Engineer: The target is the YchJ-like middle NTF2-like domain-containing protein from Myxococcota.

Target sequence: MRRPDDACPCGSNATYAMCCAPFHAGAEPPDAERLMRARYAAFALGEPRFLYRTLHRDHEDRARPERDFVASLEKHVKRARYRGLRILDRDGPDADGIARVLFAVDVAVAGRDASFVELSSFAVDDGGWRYVGGRSMPKRAAGDLDALRIATFSVASR

Starting minibinder: MIRIEDLDFDNFEEAKEVFREAFENDDDELVERMKTHSPDTRLLLYAFLMEEEGRRLYEEYLERRR

This is the structural model for those sequences.
């Protein structure tokens, strides 16, 4: 989905032009959910420079040269087919400025279902919201998505 | 056996061997790297876990560690 008038892949019911495109073009998302949706759309559409520039300064991938990160993501987006995003829960920002978003992604690679749930953390860095990191699990392991909340997600390690 | 950093979407059967061995040997460090090394490795892992064998091995791995 690469046309501005197409529905945004993030599932917001807006067009790409009216939803994530401004952020891919350089505007700062106003909150963590909008950043998360824009990062999802970047995986779906192939905007790896956006993915690199929205990493929090402490994210380990910031240590990689941008061109190497971009090259690896360009290979990824050619092979992964992103089919949907569903926001399950969110909280924050907390006293340390951390906001979290719990979401499910429908995605296939080489014809195989690789869908997952992730709890992502975000914080303001360098004038904008940035991705700090995440914890994920396969969608099959997450149980009933309608019941899943941030407070209960951490039990996956049990 | 192929190394985790050499996995991609073209070598899924080899990836499954790496994942199977990690779970069967209770290799906690490798299991964590399988989830965090790269988006490609993570999606290969999740594709395996959606299969009957992968789901069974992972569930057994988790039970041994609870």
């Amino acid at each position: 989905m690469r046309r501005p008038d197409d529905a945004c892949p993030c599932g917001s019911n807006a067009t790409y032009a009216m939803c994530c495109a401004p952020f891919h073009a350089g505007a700062e998302p106003p909150d963590a959910e909008r950043l998360m949706r824009a990062r999802y759309a970047a995986f779906a559409l192939g905007e790896p420079r956006f993915l690199y520039r929205t990493l929090h300064r402490d994210h380990e991938d910031r240590a990689r040269p941008e061109r190497d990160f971009v090259a690896s993501l360009e290979k990824h987006v050619k092979r992964a087919r992103y089919r949907g995003l569903r926001i399950l829960d969110r909280d924050g920002p907390d006293a340390d400025g951390i906001a979290r978003v719990l979401f499910a992604v429908d995605v296939a690679v080489a014809g195989r279902d690789a869908s997952f749930v992730e709890l992502s953390s975000f914080a303001v860095d360098d004038g904008g919201w940035r991705y700090v990191g995440g914890r994920s699990m396969p969608k099959r392991a997450a149980g009933d998505l309608d019941a899943l909340r941030i407070a209960t997600f951490s039990v996956a390690s049990r | 056996m192929i190394r985790i950093e050499d996995l991609d979407f073209d070598n899924f059967e080899e990836a499954k061997e790496v994942f199977r061995e990690a779970f069967e040997n209770d290799d906690d460090e490798l299991v964590e790297r399988m989830k965090t090394h790269s988006p490609d490795t993570r999606l290969l892992l999740y594709a395996f876990l959606m299969e009957e064998e992968g789901r069974r091995l992972y569930e057994e791995y988790l039970e041994r560690r609870r």

Analyst: All structures and binding outcomes here come from computation, not from measurement.

Engineer: If M50E goes into the binder, is the predicted complex more or less stable?

Analyst: More stable. In the binder's third helix, Met50 lies against the target's Asp113 and Arg140, with a backbone hydrogen bond to the arginine. Glu50 forms a salt bridge with Arg140 instead. That pairing probably outweighs the like charge of nearby Asp113 and a lost contact between binder Leu43 and target Val109. M50E is carried forward.

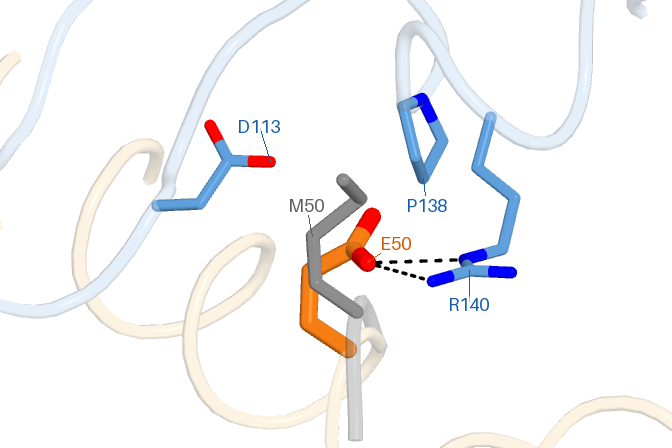
M50E beside target Asp113, Pro138 and Arg140, with the old side chain gray, the new one orange and target residues blue. Dashes in these pictures mark polar contacts in a single prediction; a bond that most other predictions lack is treated as absent in the text.

Engineer: Does A47P/L49Y/E51D leave predicted binding unchanged?

Analyst: No, it drops sharply. Binder Ala47 and Leu49, in the third helix, rest on the target's Arg112 and Pro138 respectively, while Glu51 in the following loop grazes Arg112. The variant has no reliable placement on the target. Proline may disrupt the helix, but this step cannot separate the replacements.

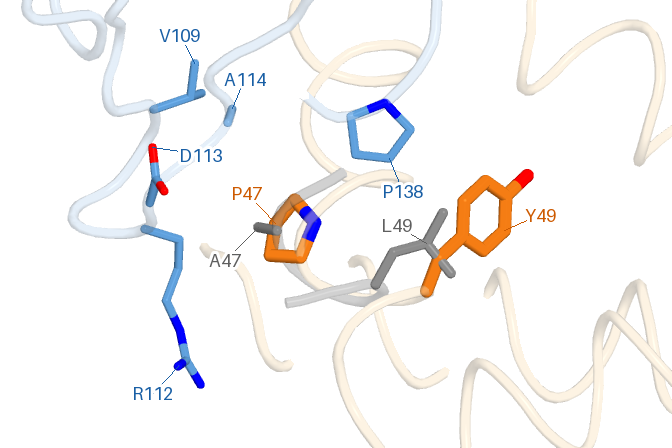
A47P and L49Y near target Arg112, Asp113, Ala114 and Pro138.

Engineer: Does L43M favor binding or disfavor it in the model?

Analyst: It strongly disfavors it. Binder Leu43 reaches from the third helix into a largely hydrophobic patch formed by the target's His76, Val107, Ala114 and Phe116. With methionine, the binding position becomes uncertain. Both side chains are hydrophobic, so the patch seems to need leucine's compact, branched shape.

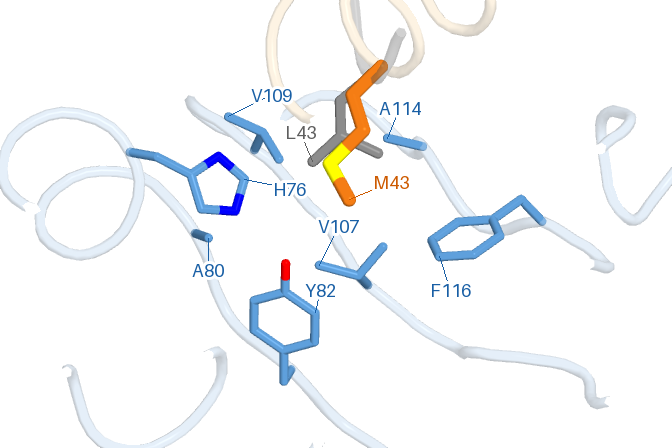
L43M among target His76, Val107, Ala114 and Phe116.

Engineer: Is R42K/Y46Q expected to let the binder engage the target more strongly?

Analyst: No, far less strongly. In the third helix, binder Arg42 leans on target Phe116 and pairs with Glu118. Binder Tyr46 covers the target's Ala114, Phe116 and Ser136 through Pro138, hydrogen bonding to Ser136 and the nearby backbone. No dependable complex emerges. Lysine keeps the charge, whereas glutamine cannot replace an aromatic ring, so I suspect Y46Q, though it isn't isolated.

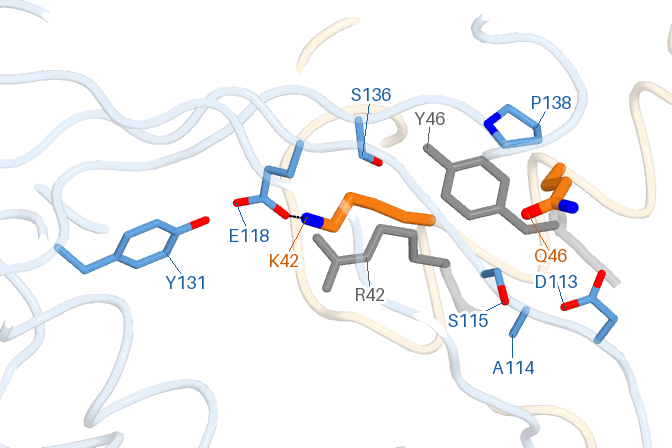
R42K and Y46Q near target Ala114, Glu118, Ser136 and Pro138.

Engineer: With D8E/L49P/E50Q, is the modelled complex more or less stable?

Analyst: Much less stable, with no trustworthy arrangement of the two chains. Binder Asp8, in an early loop, normally forms a salt bridge with target Lys75, and glutamate lengthens that side chain. Gln50 lacks the charge that pairs with target Arg140, and proline could distort the helix where Leu49 meets target Pro138. Any of these may contribute.

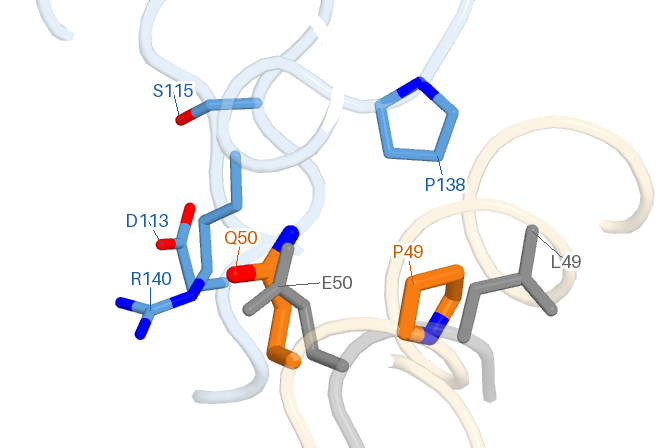
L49P and E50Q near target Asp113, Pro138 and Arg140.

Engineer: Is computed binding unchanged by F9L/L43Q/Y46F?

Analyst: No, it falls steeply, and the binder cannot be placed reliably. Its loop residue Phe9 ordinarily sits against the target's His76, Arg79 and Val109, and leucine offers less surface. Gln43 brings a polar group to the hydrophobic patch, while Phe46 lacks the hydroxyl for hydrogen bonding around target Ser136. Each is a plausible cost.

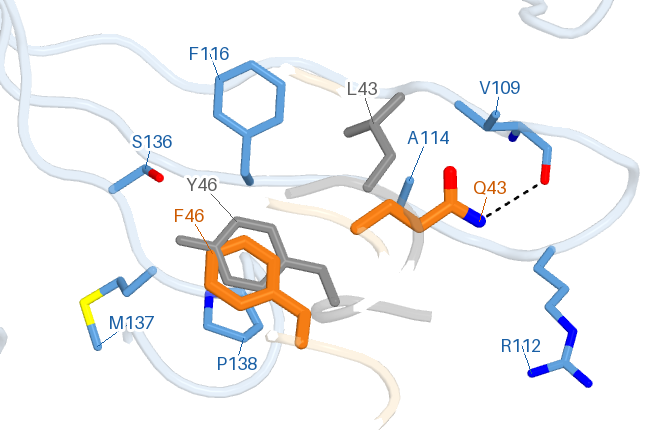
L43Q and Y46F near target Val109, Ala114, Phe116 and Ser136.

Engineer: Do the predictions have F12Q/P39T favoring binding or disfavoring it?

Analyst: Disfavoring it. In the binder's first helix, Phe12 lies against target Arg112, and glutamine trades that packing for a hydrogen bond. Thr39, in the third helix, touches target Phe43 as proline does. Binder Asp10 gains a salt bridge to target Lys75, but binder Leu43 loses target His76, and binder Lys16 approaches the similarly charged Arg112. The new polar contacts apparently don't repay those costs.

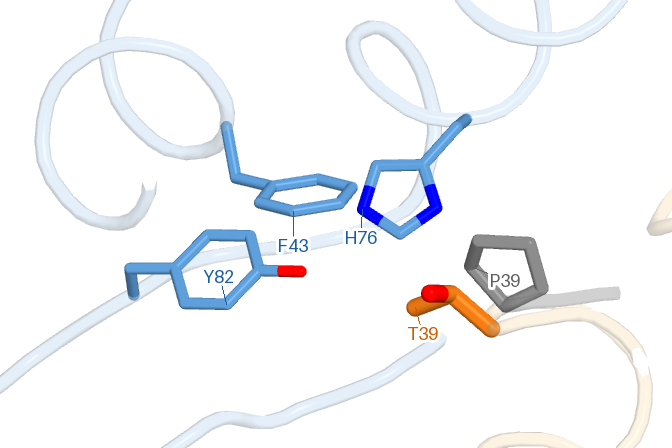
P39T near target Phe43, His76 and Tyr82.

Engineer: Will D40S/L49I/R55Q let the binder engage more strongly in the model?

Analyst: Yes, far more strongly. In the third helix, Ser40 keeps aspartate's hydrogen bond to target His76, and Ile49 keeps leucine's contact with target Pro138. In the fourth, Arg55 sits near the target's positive Arg140, whereas neutral Gln55 just brushes it. Binder Arg42 also gains a hydrogen bond to target Ser136, and binder Tyr58 settles against Pro138. Relieved repulsion is a plausible reason, but the credit is shared. All three replacements join the best design so far.

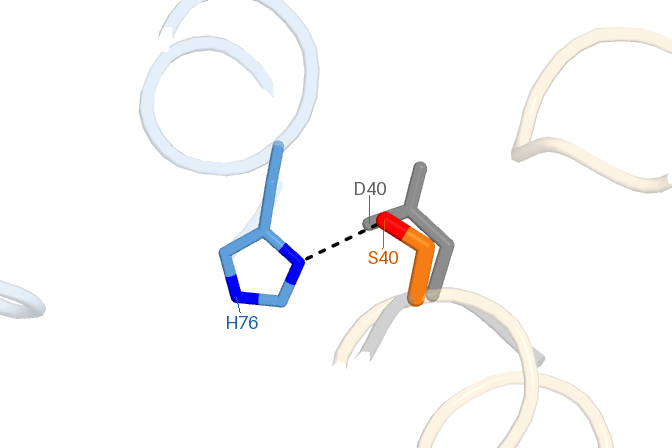
D40S beside target His76.

Engineer: If F12Y goes in, is the predicted complex more or less stable?

Analyst: About equally stable. Binder Tyr12 lies against target Arg112 just as phenylalanine does. Either ring suits arginine's flat, charged end, and the hydroxyl adds no evident contact. Phe12 stays.

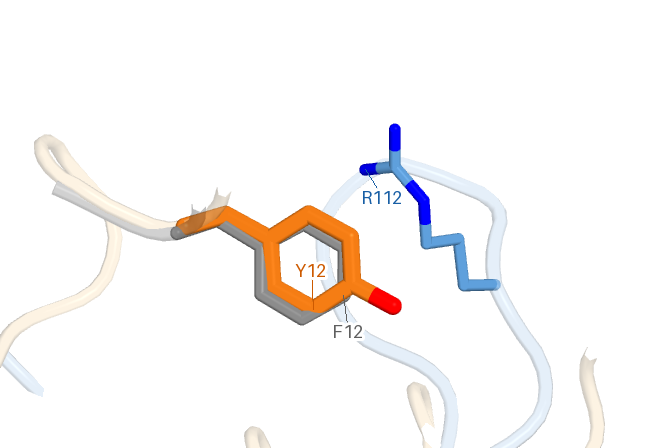
F12Y beside target Arg112.

Engineer: Does F12L/Q55L/Y58F leave modelled binding unchanged?

Analyst: No, it goes down a long way. Binder Leu12 fails to hold the contact with target Arg112. In the fourth helix, Leu55 rests against target Arg140 and Phe58 still meets Pro138. Elsewhere, binder Ala47 loses Arg112, and binder Arg42 loses its hydrogen bond to target Ser136. This fits a preference for a ring at position 12, without proving it.

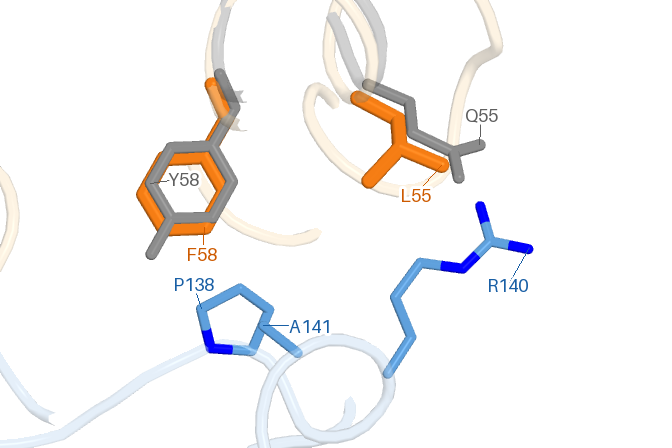
Q55L and Y58F near target Pro138, Arg140 and Ala141.

Engineer: Is F12Y/E52P predicted to favor binding or disfavor it?

Analyst: Neither, it seems. Binder Tyr12 again preserves the contact with target Arg112. Position 52, at the start of the binder's fourth helix, has no lasting target contact as glutamate or proline. The best design so far stands.

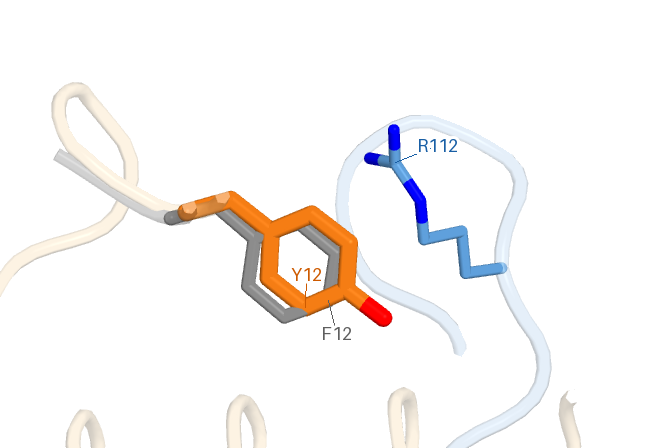
F12Y next to target Arg112.

Engineer: Should we expect K16I/P39M to make the binder engage more strongly?

Analyst: No, much less strongly. Ile16 removes a positive charge in the binder's first helix from beside target Arg112. Met39 keeps proline's contact with target Phe43 and adds His76. Binder Leu43 regains target Val109, while binder Arg42 loses target Phe116. These contacts don't explain so large a drop. Proline may help shape the start of the third helix, but neither replacement is isolated.

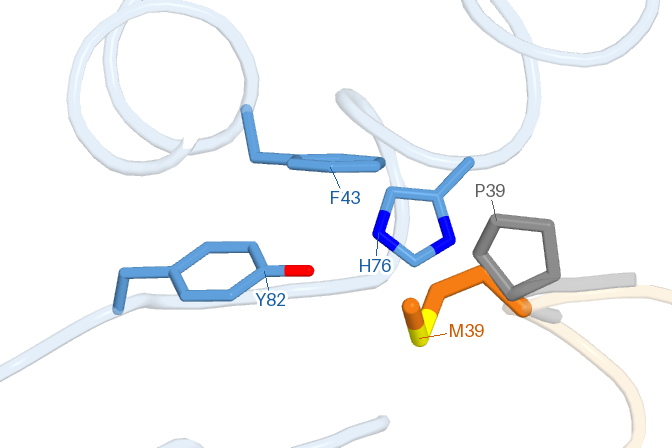
P39M near target Phe43, His76 and Tyr82.

Engineer: Would D8E/L43M/E50Y make the computed complex more or less stable?

Analyst: Far less stable, with no credible docking position. Glu8 alters the binder's reach toward target Lys75, and Tyr50 cannot form the salt bridge with target Arg140. But L43M alone already has this effect on the earlier design, so we learn little about the other two.

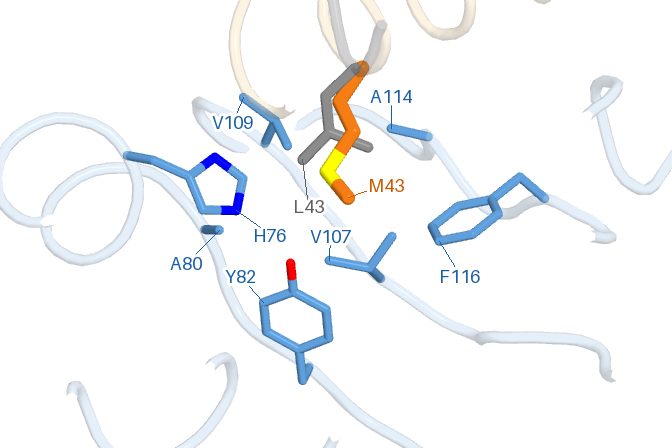
L43M surrounded by target His76, Val107, Ala114 and Phe116.

Engineer: Does E52P by itself leave predicted binding unchanged?

Analyst: Yes, essentially unchanged. Neither side chain at binder position 52 keeps contact with the target, and a helix's first turn often tolerates proline. Glu52 stays.

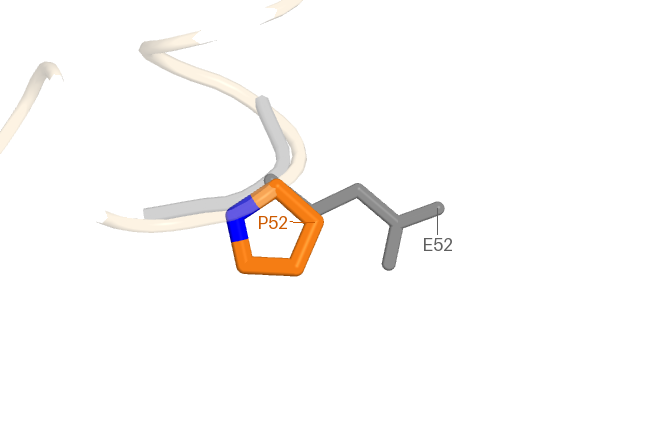
E52P, with no target residue close enough to draw.

Engineer: Does the model have D8P/R42L favoring binding or disfavoring it?

Analyst: Disfavoring it heavily, and the binder's position is unresolved. Pro8 cannot make aspartate's salt bridge to target Lys75, and it constrains the binder's loop. Leu42 cannot reproduce arginine's polar links to target Glu118 and Ser136, though it might still reach Phe116. Either replacement could be responsible.

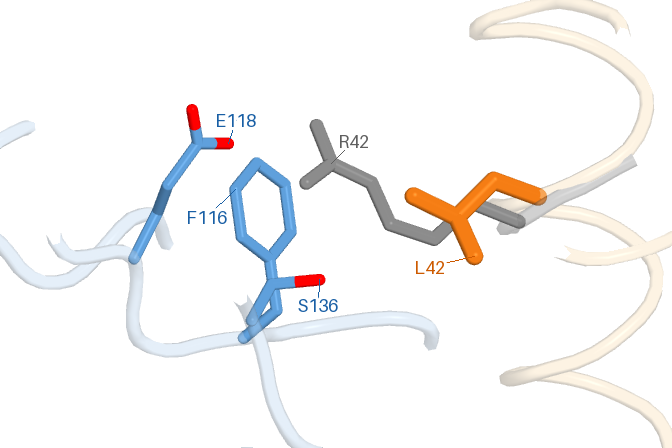
R42L near target Phe116, Glu118 and Ser136.

Engineer: Will S40P let the binder engage more strongly, as predicted?

Analyst: No, far less strongly. Binder Ser40 hydrogen bonds to target His76, whereas proline only skims His76 and Ser72. Binder Arg42 also loses its bond to target Ser136. New contacts from binder Ser38 to target Asp61 and binder Leu43 to target Val109 don't compensate. Aspartate and serine both bond to His76, so that bond probably matters, although a second proline beside binder Pro39 could also strain the backbone.

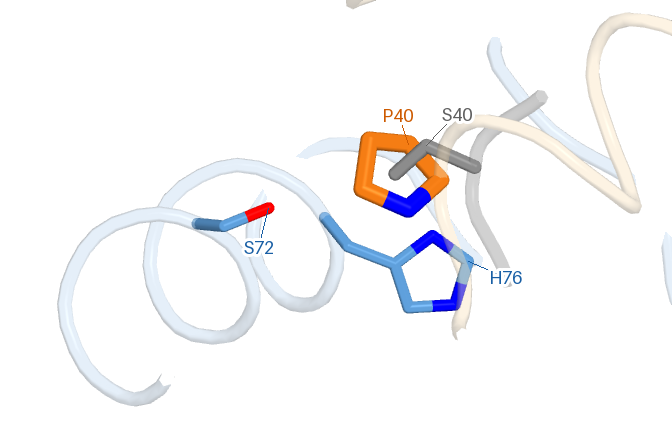
S40P near target Ser72 and His76.

Engineer: With M34F in the binder, is the modelled complex more or less stable?

Analyst: About equally stable. Position 34, in the binder's second helix, makes no persistent target contact with either side chain, which probably explains the indifference. Met34 stays.

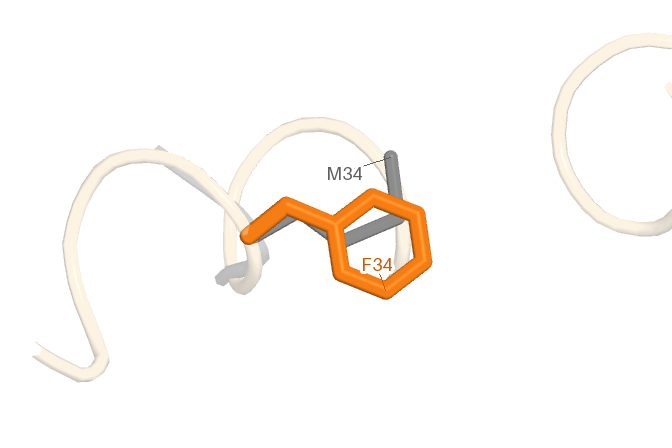
M34F, with no target residue near enough to show.

Engineer: Does T41V/R42M leave computed binding unchanged?

Analyst: No, binding goes up, and both replacements are kept. In the binder's third helix, neither Thr41 nor Val41 holds a target contact. Met42 still lies against target Phe116 but gives up arginine's salt bridge to Glu118 and hydrogen bond to Ser136, so those links appear dispensable here. The contacts don't explain the gain. Methionine may suit the aromatic ring, or valine may help the binder's own packing.

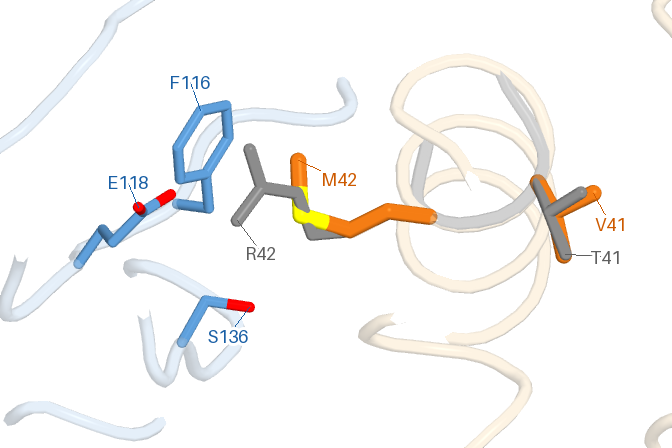
T41V and R42M near target Phe116, Glu118 and Ser136.

Engineer: Which design is best overall?

Analyst: The one carrying D40S/T41V/R42M/L49I/M50E/R55Q. It is predicted to bind far better than the starting design, with a confidently modelled interface.

Final sequence: MIRIEDLDFDNFEEAKEVFREAFENDDDELVERMKTHSPSVMLLLYAFIEEEEGQRLYEEYLERRR

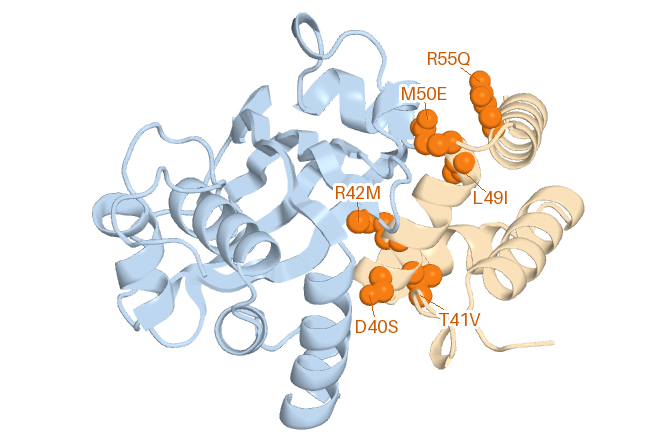
The whole final complex, with the target pale blue, the binder pale orange and side chains that differ from the start as orange spheres.

Engineer: What does this target want from a binder?

Analyst: The predictions favor an interface centered on the binder's third helix. The clearest preferences are leucine at 43, against target His76, Val107, Ala114 and Phe116, and a hydrogen-bonding side chain such as serine at 40, facing His76. Binder Tyr46 supplies both a ring and hydrogen bonds around target Ser136, though it is never changed alone. Methionine at 42 suits target Phe116, while binder Ile49 and Tyr58 cover target Pro138.

Around that core, the predictions favor complementing the target's positive residues. Its Arg140 takes glutamate at binder position 50 and neutral glutamine at 55, which hydrogen bonds to it in the final design. Its Arg112 takes an aromatic ring at 12 and a salt bridge from binder Glu51. The binder's Asp8 and Asp10 pair with target Lys75 and Arg79 respectively, with binder Phe9 nestled against Arg79, His76 and Val109.

The predictions argue against methionine at 43 and proline at 40. On weaker evidence from combined replacements, they also discourage proline at 47 or 49, replacing binder Asp8, Pro39 or Tyr46, losing the ring at 12, and a positive charge at 55 beside target Arg140.